Engineer: The target is the phage gp6-like head-tail connector protein from Sporolactobacillus: MPLTVDTLKSQLRIDSTDDDAFISELLAEAQDYIIHSVDSTQDISVYETHLMFDRACALLVGHWYFNRQQSYTASRMLPLDIPFGVTEIISMLRGIMIITPDPTTTSTGGGF

The starting nanobody, numbered sequentially along its chain, is: QVQLVESGGGLVQPGGSLRLSCAASGSTSSNVEMGWYRQAPGKQRELVAHIFISGVALYADSVKGRFTISRDNAKNTVYLQMNSLKPEDTAVYYCNEIDADDFVYDLLFGGGGGSWGQGTQVTVSS

Predicted starting complex, target first:
């Protein structure tokens, strides 16, 4: 099942509806970021079958949402890196996507 | 509530192996995930491996291919098989149990959520 704004808000402990449109936009950006970091030739429906995709999107949205004021505040230690967990999930998804492209070229031309 | 007891730590030479165990007692939820963290002296605690409620495992890049997390639900026990150990793996290893719905928030904001064991020392030294 696709990740929803309501599910995101529950995981991120956001109680207000004031930012729902913003959170929805962040989710779309997170999904796009993960897909293009892993394999942009695969449809989002493939990614949505993996719990880890939803978890990576939630981490990105949470990171961006709670640090949105850091791009305008005195804190100069805003990390340029994506949050821990996302990089690991991207690596795992890359392995899955590489293996799952159907190389039906398993020729029977004499075995090995 | 939930008590977590780690075991299996010790002193090992580089290239050696250890198997950590963490037994959970008093678990009150079927919606929990478990993981292993480590903390070297003077460093922040870091996630080593996490097993999602689906059974899929997540690993830090520094341990991929060397460490394997597994869970025995019948015993409420999580394991960390550590192979090809390096001096950089020297740390106190902590078991963690956390509600699946809290994992993202906890990871973003520096951990400390859920239930924690007291830790087991792993030392990799020649």
């Amino acid at each position: 099942m696709p990740l929803t704004v309501d599910t995101l808000k529950s995981q991120l402990r956001i109680d207000s509806t004031d930012d729902d449109a913003f959170i929805s936009e962040l989710l779309a950006e997170a999904q796009d970021y993960i897909i293009h970091s892993v394999d942009s030739t695969q449809d989002i429906s493939v990614y949505e079958t993996h719990l880890m995709f939803d978890r990576a999107c939630a981490l990105l949205v949470g990171h961006w949402y709670f640090n949105r004021q850091q791009s305008y505040t005195a804190s100069r230690m805003l990390p340029l890196d994506i949050p821990f967990g996302v990089t690991e999930i991207i690596s795992m998804l890359r392995g899955i996507m590489i293996i799952t492209p159907d190389p039906t070229t398993t020729s029977t031309g004499g075995g090995f | 509530q939930v008590q977590l007891v780690e075991s299996g730590g010790g002193l090992v030479q580089p290239g050696g192996s250890l198997r950590l165990s963490c037994a959970a007692s008093g678990s009150t939820s079927s919606n929990v995930e478990m993981g292993w963290y480590r903390q070297a002296p003077g460093k922040q605690r870091e996630l080593v491996a996490h097993i999602f409620i689906s059974g899929v495992a997540l690993y830090a890049d520094s341990v991929k291919g060397r460490f394997t997390i597994s869970r025995d639900n019948a015993k409420n026990t999580v394991y960390l098989q550590m192979n090809s150990l390096k001096p950089e793996d020297t740390a106190v290893y902590y078991c963690n149990e956390i509600d699946a719905d809290d994992f993202v928030y906890d990871l973003l904001f520096g951990g400390g959520g859920g239930s924690w064991g007291q830790g087991t020392q792993v030392t990799v030294s020649s």

Analyst: Every structure and outcome here is computed, and none is measured.

Engineer: Does the binder retain less predicted affinity with Leu108→Pro in CDR3?

Analyst: Yes, much less. Leu108 rests against the target's Leu59, Gly62, His63 and Pro83, whereas the proline design has no reliable docking position. Proline probably both shrinks this hydrophobic contact and constrains the loop.

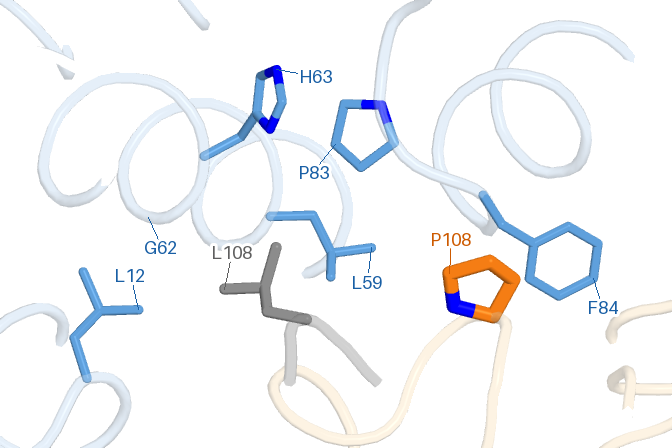
Leu108→Pro overlaid on the parent pose, with the old side chain gray, the new one orange, and target residues including Leu59, Gly62, His63 and Pro83 blue. Here and below, any dashes link polar atoms that lie close in one sampled model; the text follows the consensus of the predictions, so the two can differ.

Engineer: Could Ala57→Val in CDR2 give a tighter modelled hold?

Analyst: No, a looser one is predicted. Ala57 only grazes the target's Met92, and with valine the binder's placement becomes uncertain. That faint contact doesn't explain the loss.

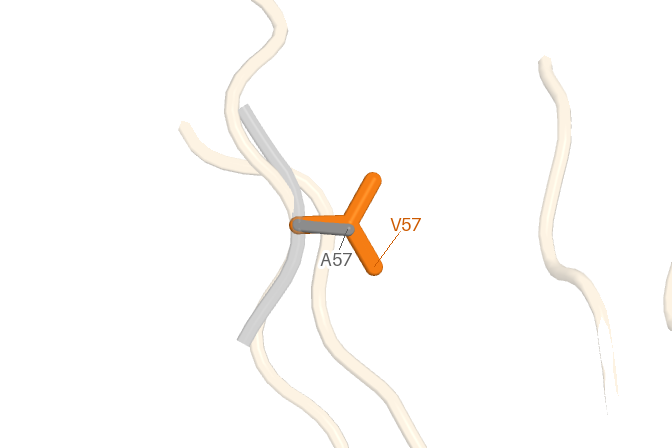
Ala57→Val, with no target residue close enough to draw.

Engineer: Would Leu58→Trp in CDR2 be a step backward?

Analyst: Yes, predicted binding worsens sharply. Leu58 lies against the target's Glu88, and with tryptophan no dependable complex emerges. The large indole may not fit there.

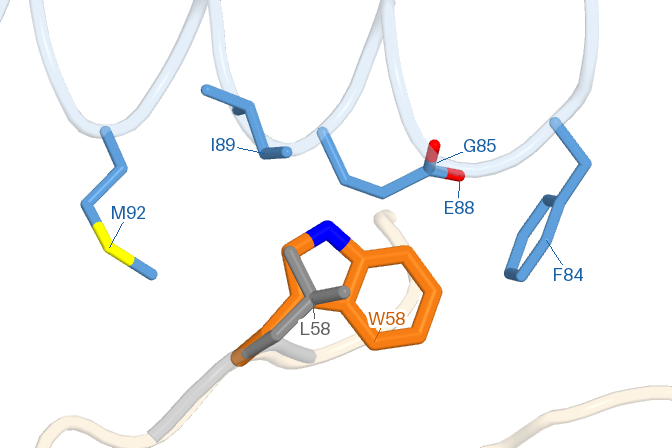
Leu58→Trp overlaid on the parent pose, near target Glu88, Ile89 and Met92.

Engineer: What does Asp102→Ala in CDR3 do to computed affinity?

Analyst: It lowers it greatly. Asp102 forms a salt bridge with the target's Arg13. Alanine has no charge to offer, which may be why this design cannot be placed with confidence.

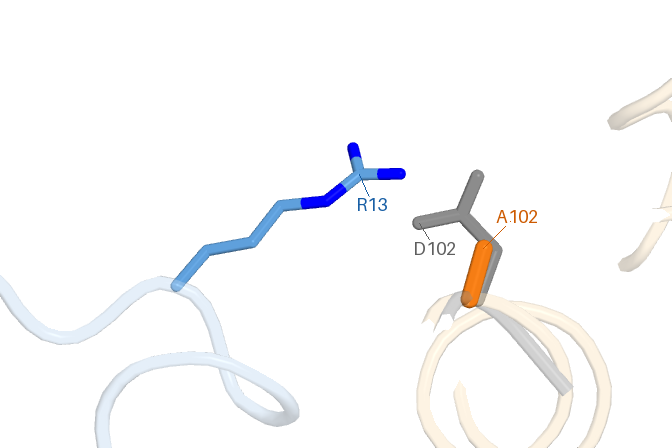
Asp102→Ala with target Arg13.

Engineer: Briefly: Ser54→Asn in CDR2, and predicted binding?

Analyst: It improves. Serine just brushes the target's Leu51, while asparagine settles against it, plausibly because it reaches farther while staying polar. Asn54 joins the parent sequence, on which further substitutions build.

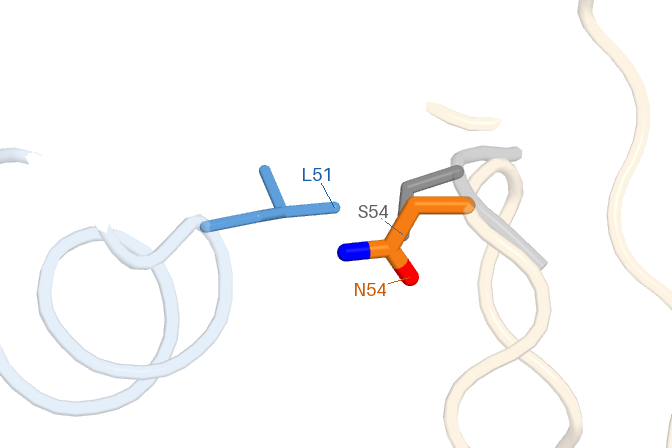
Ser54→Asn with target Leu51.

Engineer: Would the Ile53→Phe design, altered in CDR2, be expected to bind less well than the parent sequence?

Analyst: Yes, less well. Phenylalanine makes fuller contact with the target's Leu51 than isoleucine does, but the binder's Val56 loses target Met52. Accommodating the ring may disturb the rest of the loop.

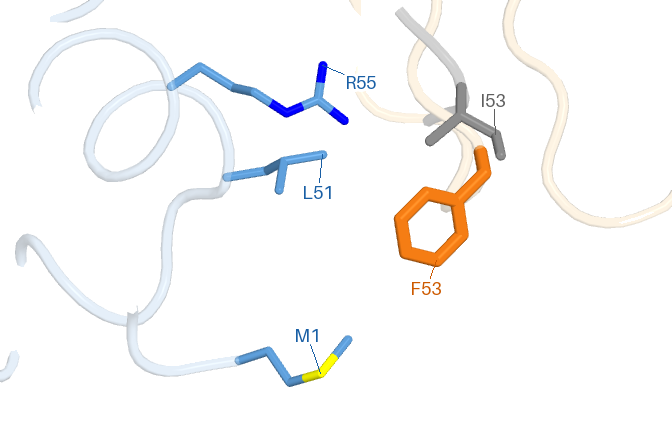
Ile53→Phe with target Met1, Leu51 and Arg55.

Engineer: Does the Asp102→Gln design retain less predicted affinity than the parent sequence?

Analyst: Yes, far less. The salt bridge to the target's Arg13 gives way to an uncertain pose. Glutamine can hydrogen-bond but, like alanine, is neutral, suggesting that the negative charge matters.

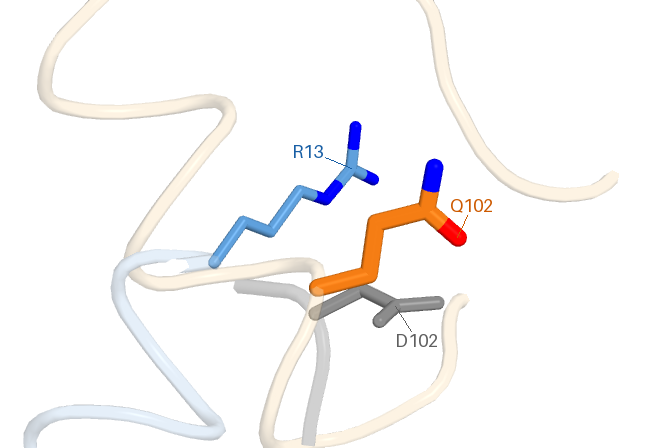
Asp102→Gln with target Arg13.

Engineer: Could Ala57→Tyr tighten the modelled hold?

Analyst: No, it is predicted to loosen. The light touch on the target's Met92 disappears, tyrosine finds no lasting partner, and the binder docks differently. Taken with valine, this suggests the position prefers a small residue.

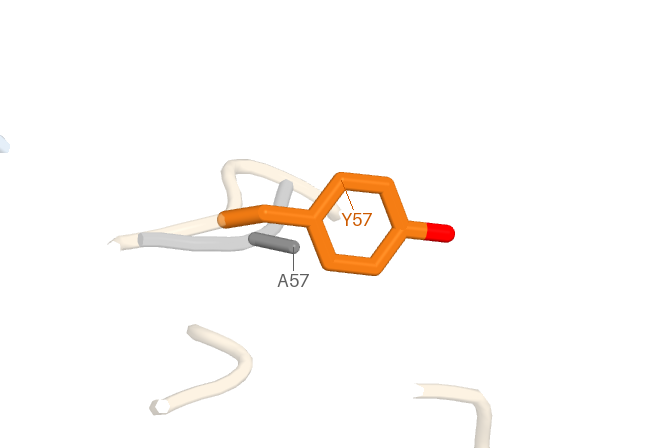
Ala57→Tyr, with the parent binder overlaid on the new pose and no target residue near enough to draw.

Engineer: Would Leu107→Met in CDR3 be a step backward?

Analyst: No, a predicted step forward, and the parent sequence takes Met107. Both side chains lie against the target's Leu59 and Phe84. Flexible, unbranched methionine may fit that hydrophobic surface more comfortably.

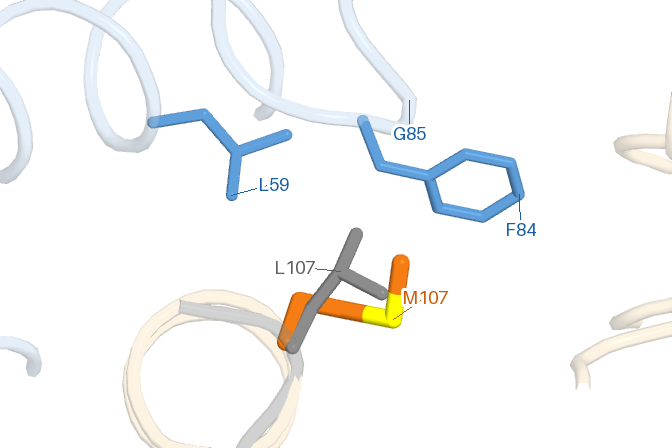
Leu107→Met with target Leu59, Phe84 and Gly85.

Engineer: What does Val104→Tyr in CDR3 do to computed affinity?

Analyst: It lowers it steeply. Valine nestles against the target's Ala58 and Leu59, while tyrosine leaves no trustworthy pose. The ring is probably too bulky for that spot.

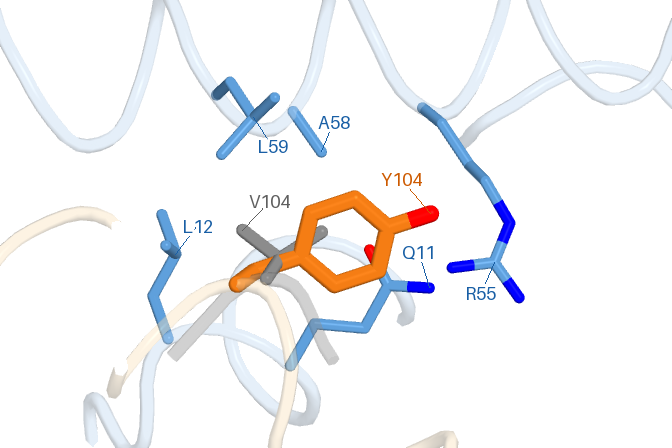
Val104→Tyr with target residues including Ala58 and Leu59.

Engineer: Briefly: Glu33→Leu in CDR1, and predicted binding?

Analyst: It is severely impaired. Glu33 makes a salt bridge with the target's Arg55, and with leucine the docking becomes unreliable, likely because the arginine loses its charge partner.

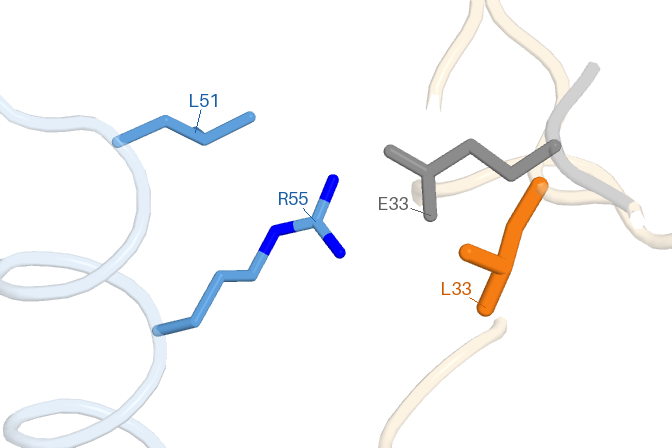
Glu33→Leu overlaid on the parent pose, with target Leu51 and Arg55.

Engineer: Would the Val104→Ala design be expected to bind less well?

Analyst: Yes, much less well. Alanine still meets the target's Ala58 and Leu59, but presumably fills less space. With tyrosine also faring badly, the site seems to need something of about valine's size.

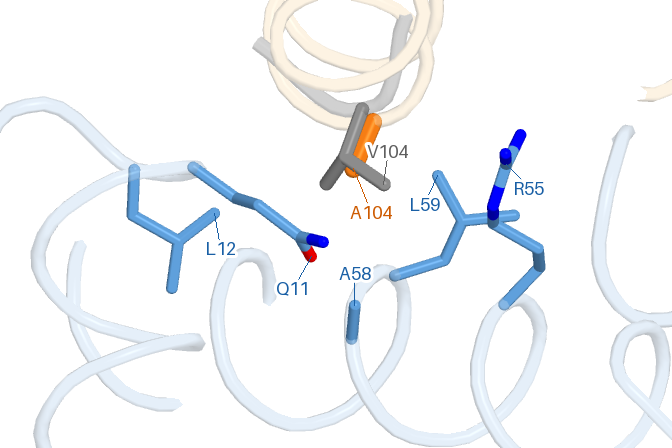
Val104→Ala with target residues including Ala58 and Leu59.

Engineer: Does the Glu33→Asp design retain less predicted affinity?

Analyst: Yes, far less. The salt bridge to the target's Arg55 survives, and the binder's Leu58 even gains target Gly85, so the contacts don't explain it. The shorter side chain might strain the pairing.

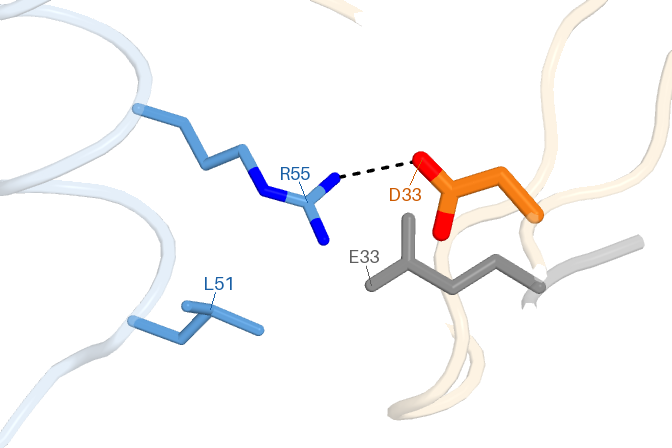
Glu33→Asp with target Leu51 and Arg55.

Engineer: Could Ile53→Pro give a tighter modelled hold?

Analyst: No, a much looser one is predicted. The slight contact with the target's Leu51 goes and the binder shifts. Its Val104 gains target Gln11 and its Asp61 escapes the like charge of target Glu88, but its Phe52 and Val56 lose target Arg55 and Met52, respectively. Proline may distort CDR2.

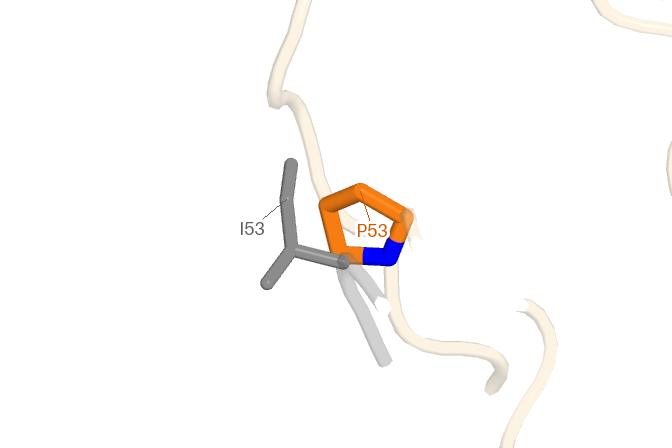
Ile53→Pro, with the parent binder overlaid on the new pose and no target residue near enough to draw.

Engineer: Would Gly114→Ala in CDR3 be a step backward?

Analyst: No, predicted binding improves, and Ala114 is carried forward. Neither residue steadily touches the target, but the binder's Gly112 gains a backbone hydrogen bond to target Arg13. Alanine may help by steadying this glycine-rich stretch.

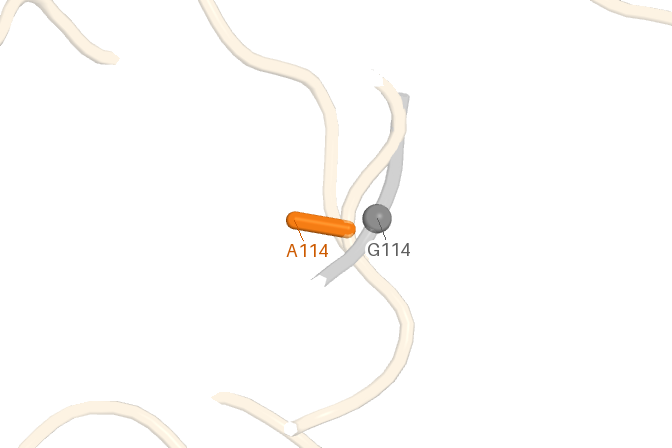
Gly114→Ala, with no target residue close enough to draw.

Engineer: What does Leu58→Tyr do to computed affinity?

Analyst: It lowers it. Leucine now contacts the target's Gly85 and Glu88. Tyrosine keeps Glu88 and trades Gly85 for Met92, while the binder's Val56 loses target Met52 and Met92. As with tryptophan, a ring may crowd this area.

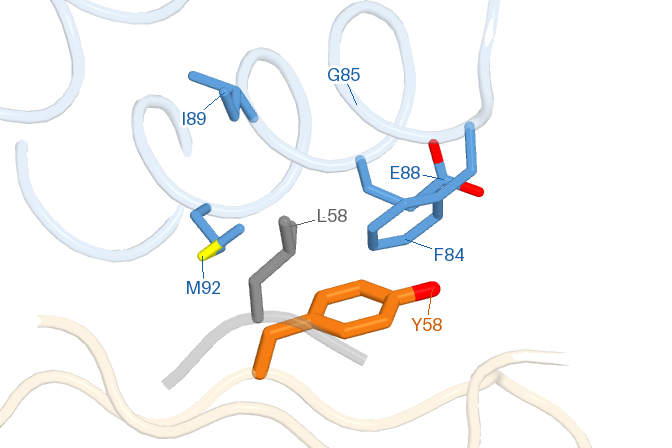
Leu58→Tyr with target residues including Gly85, Glu88 and Met92.

Engineer: Briefly: Val56→Asp in CDR2, and predicted binding?

Analyst: It improves, so Asp56 enters the parent sequence. Valine touches the target's Met52 and Met92, whereas aspartate has no stable contact. However, the binder's Tyr59 and Lys64 now meet target Met92, and its Asp61 hydrogen-bonds to target Ser91. The benefit appears indirect, with water-loving aspartate perhaps letting nearby residues settle differently.

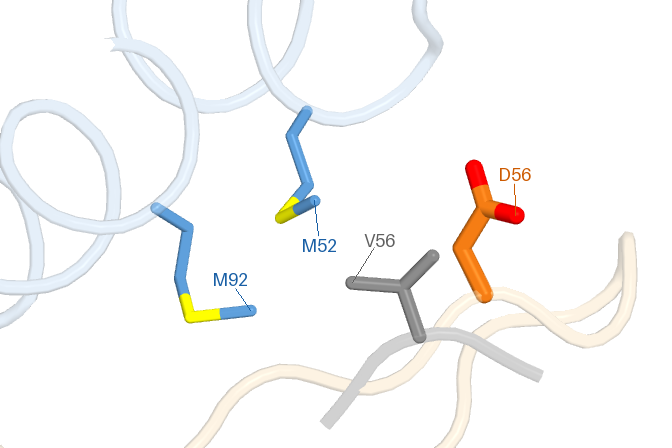
Val56→Asp with target Met52 and Met92.

Engineer: Would the Leu58→Gly design be expected to bind less well?

Analyst: Yes, less well. Leu58 now sits against the target's Met52, Glu88 and Ile89, while glycine merely skims Met92. The binder's Val104 gains target Gln11, but its Tyr59 and Lys64 lose target Met92. Leucine's moderate bulk seems to support this patch.

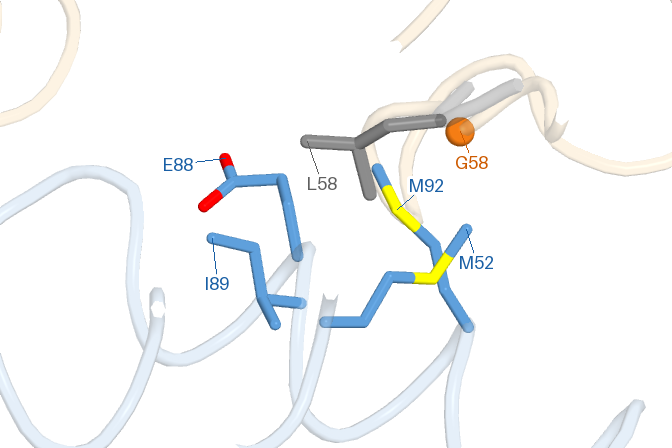
Leu58→Gly with target Met52, Glu88, Ile89 and Met92.

Engineer: Does the binder retain less predicted affinity with Phe52→Arg in CDR2?

Analyst: Yes, much less. Phenylalanine covers the target's Leu51, Met52 and Arg55, while arginine scarcely reaches Leu51. The binder's Ala100 and Val104 pick up target Arg55, but its Asn54, Tyr59 and Lys64 lose target Leu51, Met92 and Ser91, respectively. A positive charge probably suits neither the hydrophobic surface nor the neighbouring arginine.

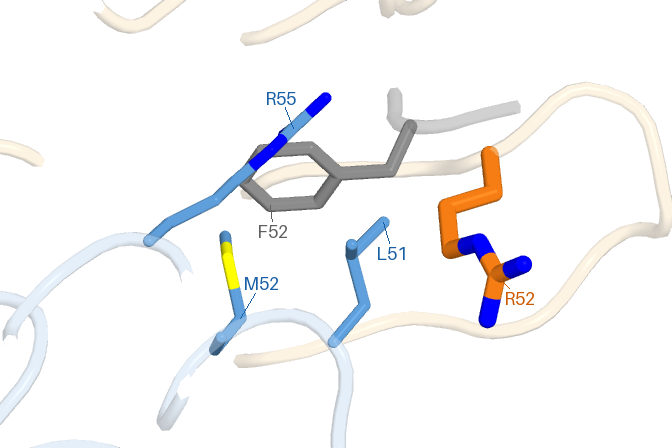
Phe52→Arg with target Leu51, Met52 and Arg55.

Engineer: Which design comes out best overall?

Analyst: Ser54→Asn + Val56→Asp + Leu107→Met + Gly114→Ala, which has a confidently modelled interface and is predicted to bind far better than the start: QVQLVESGGGLVQPGGSLRLSCAASGSTSSNVEMGWYRQAPGKQRELVAHIFINGDALYADSVKGRFTISRDNAKNTVYLQMNSLKPEDTAVYYCNEIDADDFVYDMLFGGGGASWGQGTQVTVSS

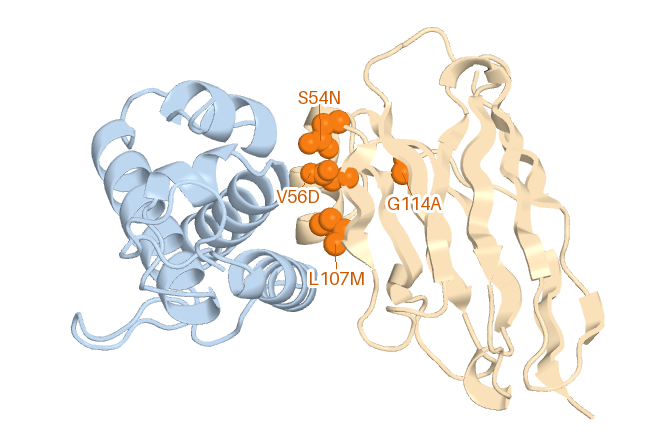
The whole final complex, with the target pale blue, the binder pale orange, and side chains that differ from the start as orange spheres.

Engineer: What does this target want from a binder?

Analyst: The predictions favor two acidic anchors, Glu33 for the target's Arg55 and Asp102 for its Arg13, alongside well-fitted hydrophobic side chains. These are Phe52 on target Leu51 and Met52, Leu58 by target Met52 and Ile89, and Val104, Met107 and Leu108 around target Leu59. They also favor Asn54 against target Leu51, and Asp56 and Ala114, which seem to work through other binder residues.

In the binder, they disfavor neutralizing either anchor, shortening Glu33, making Leu58 or Val104 much larger or smaller, and enlarging Ala57. They also argue against arginine at 52, phenylalanine at 53, and proline at 53 or 108.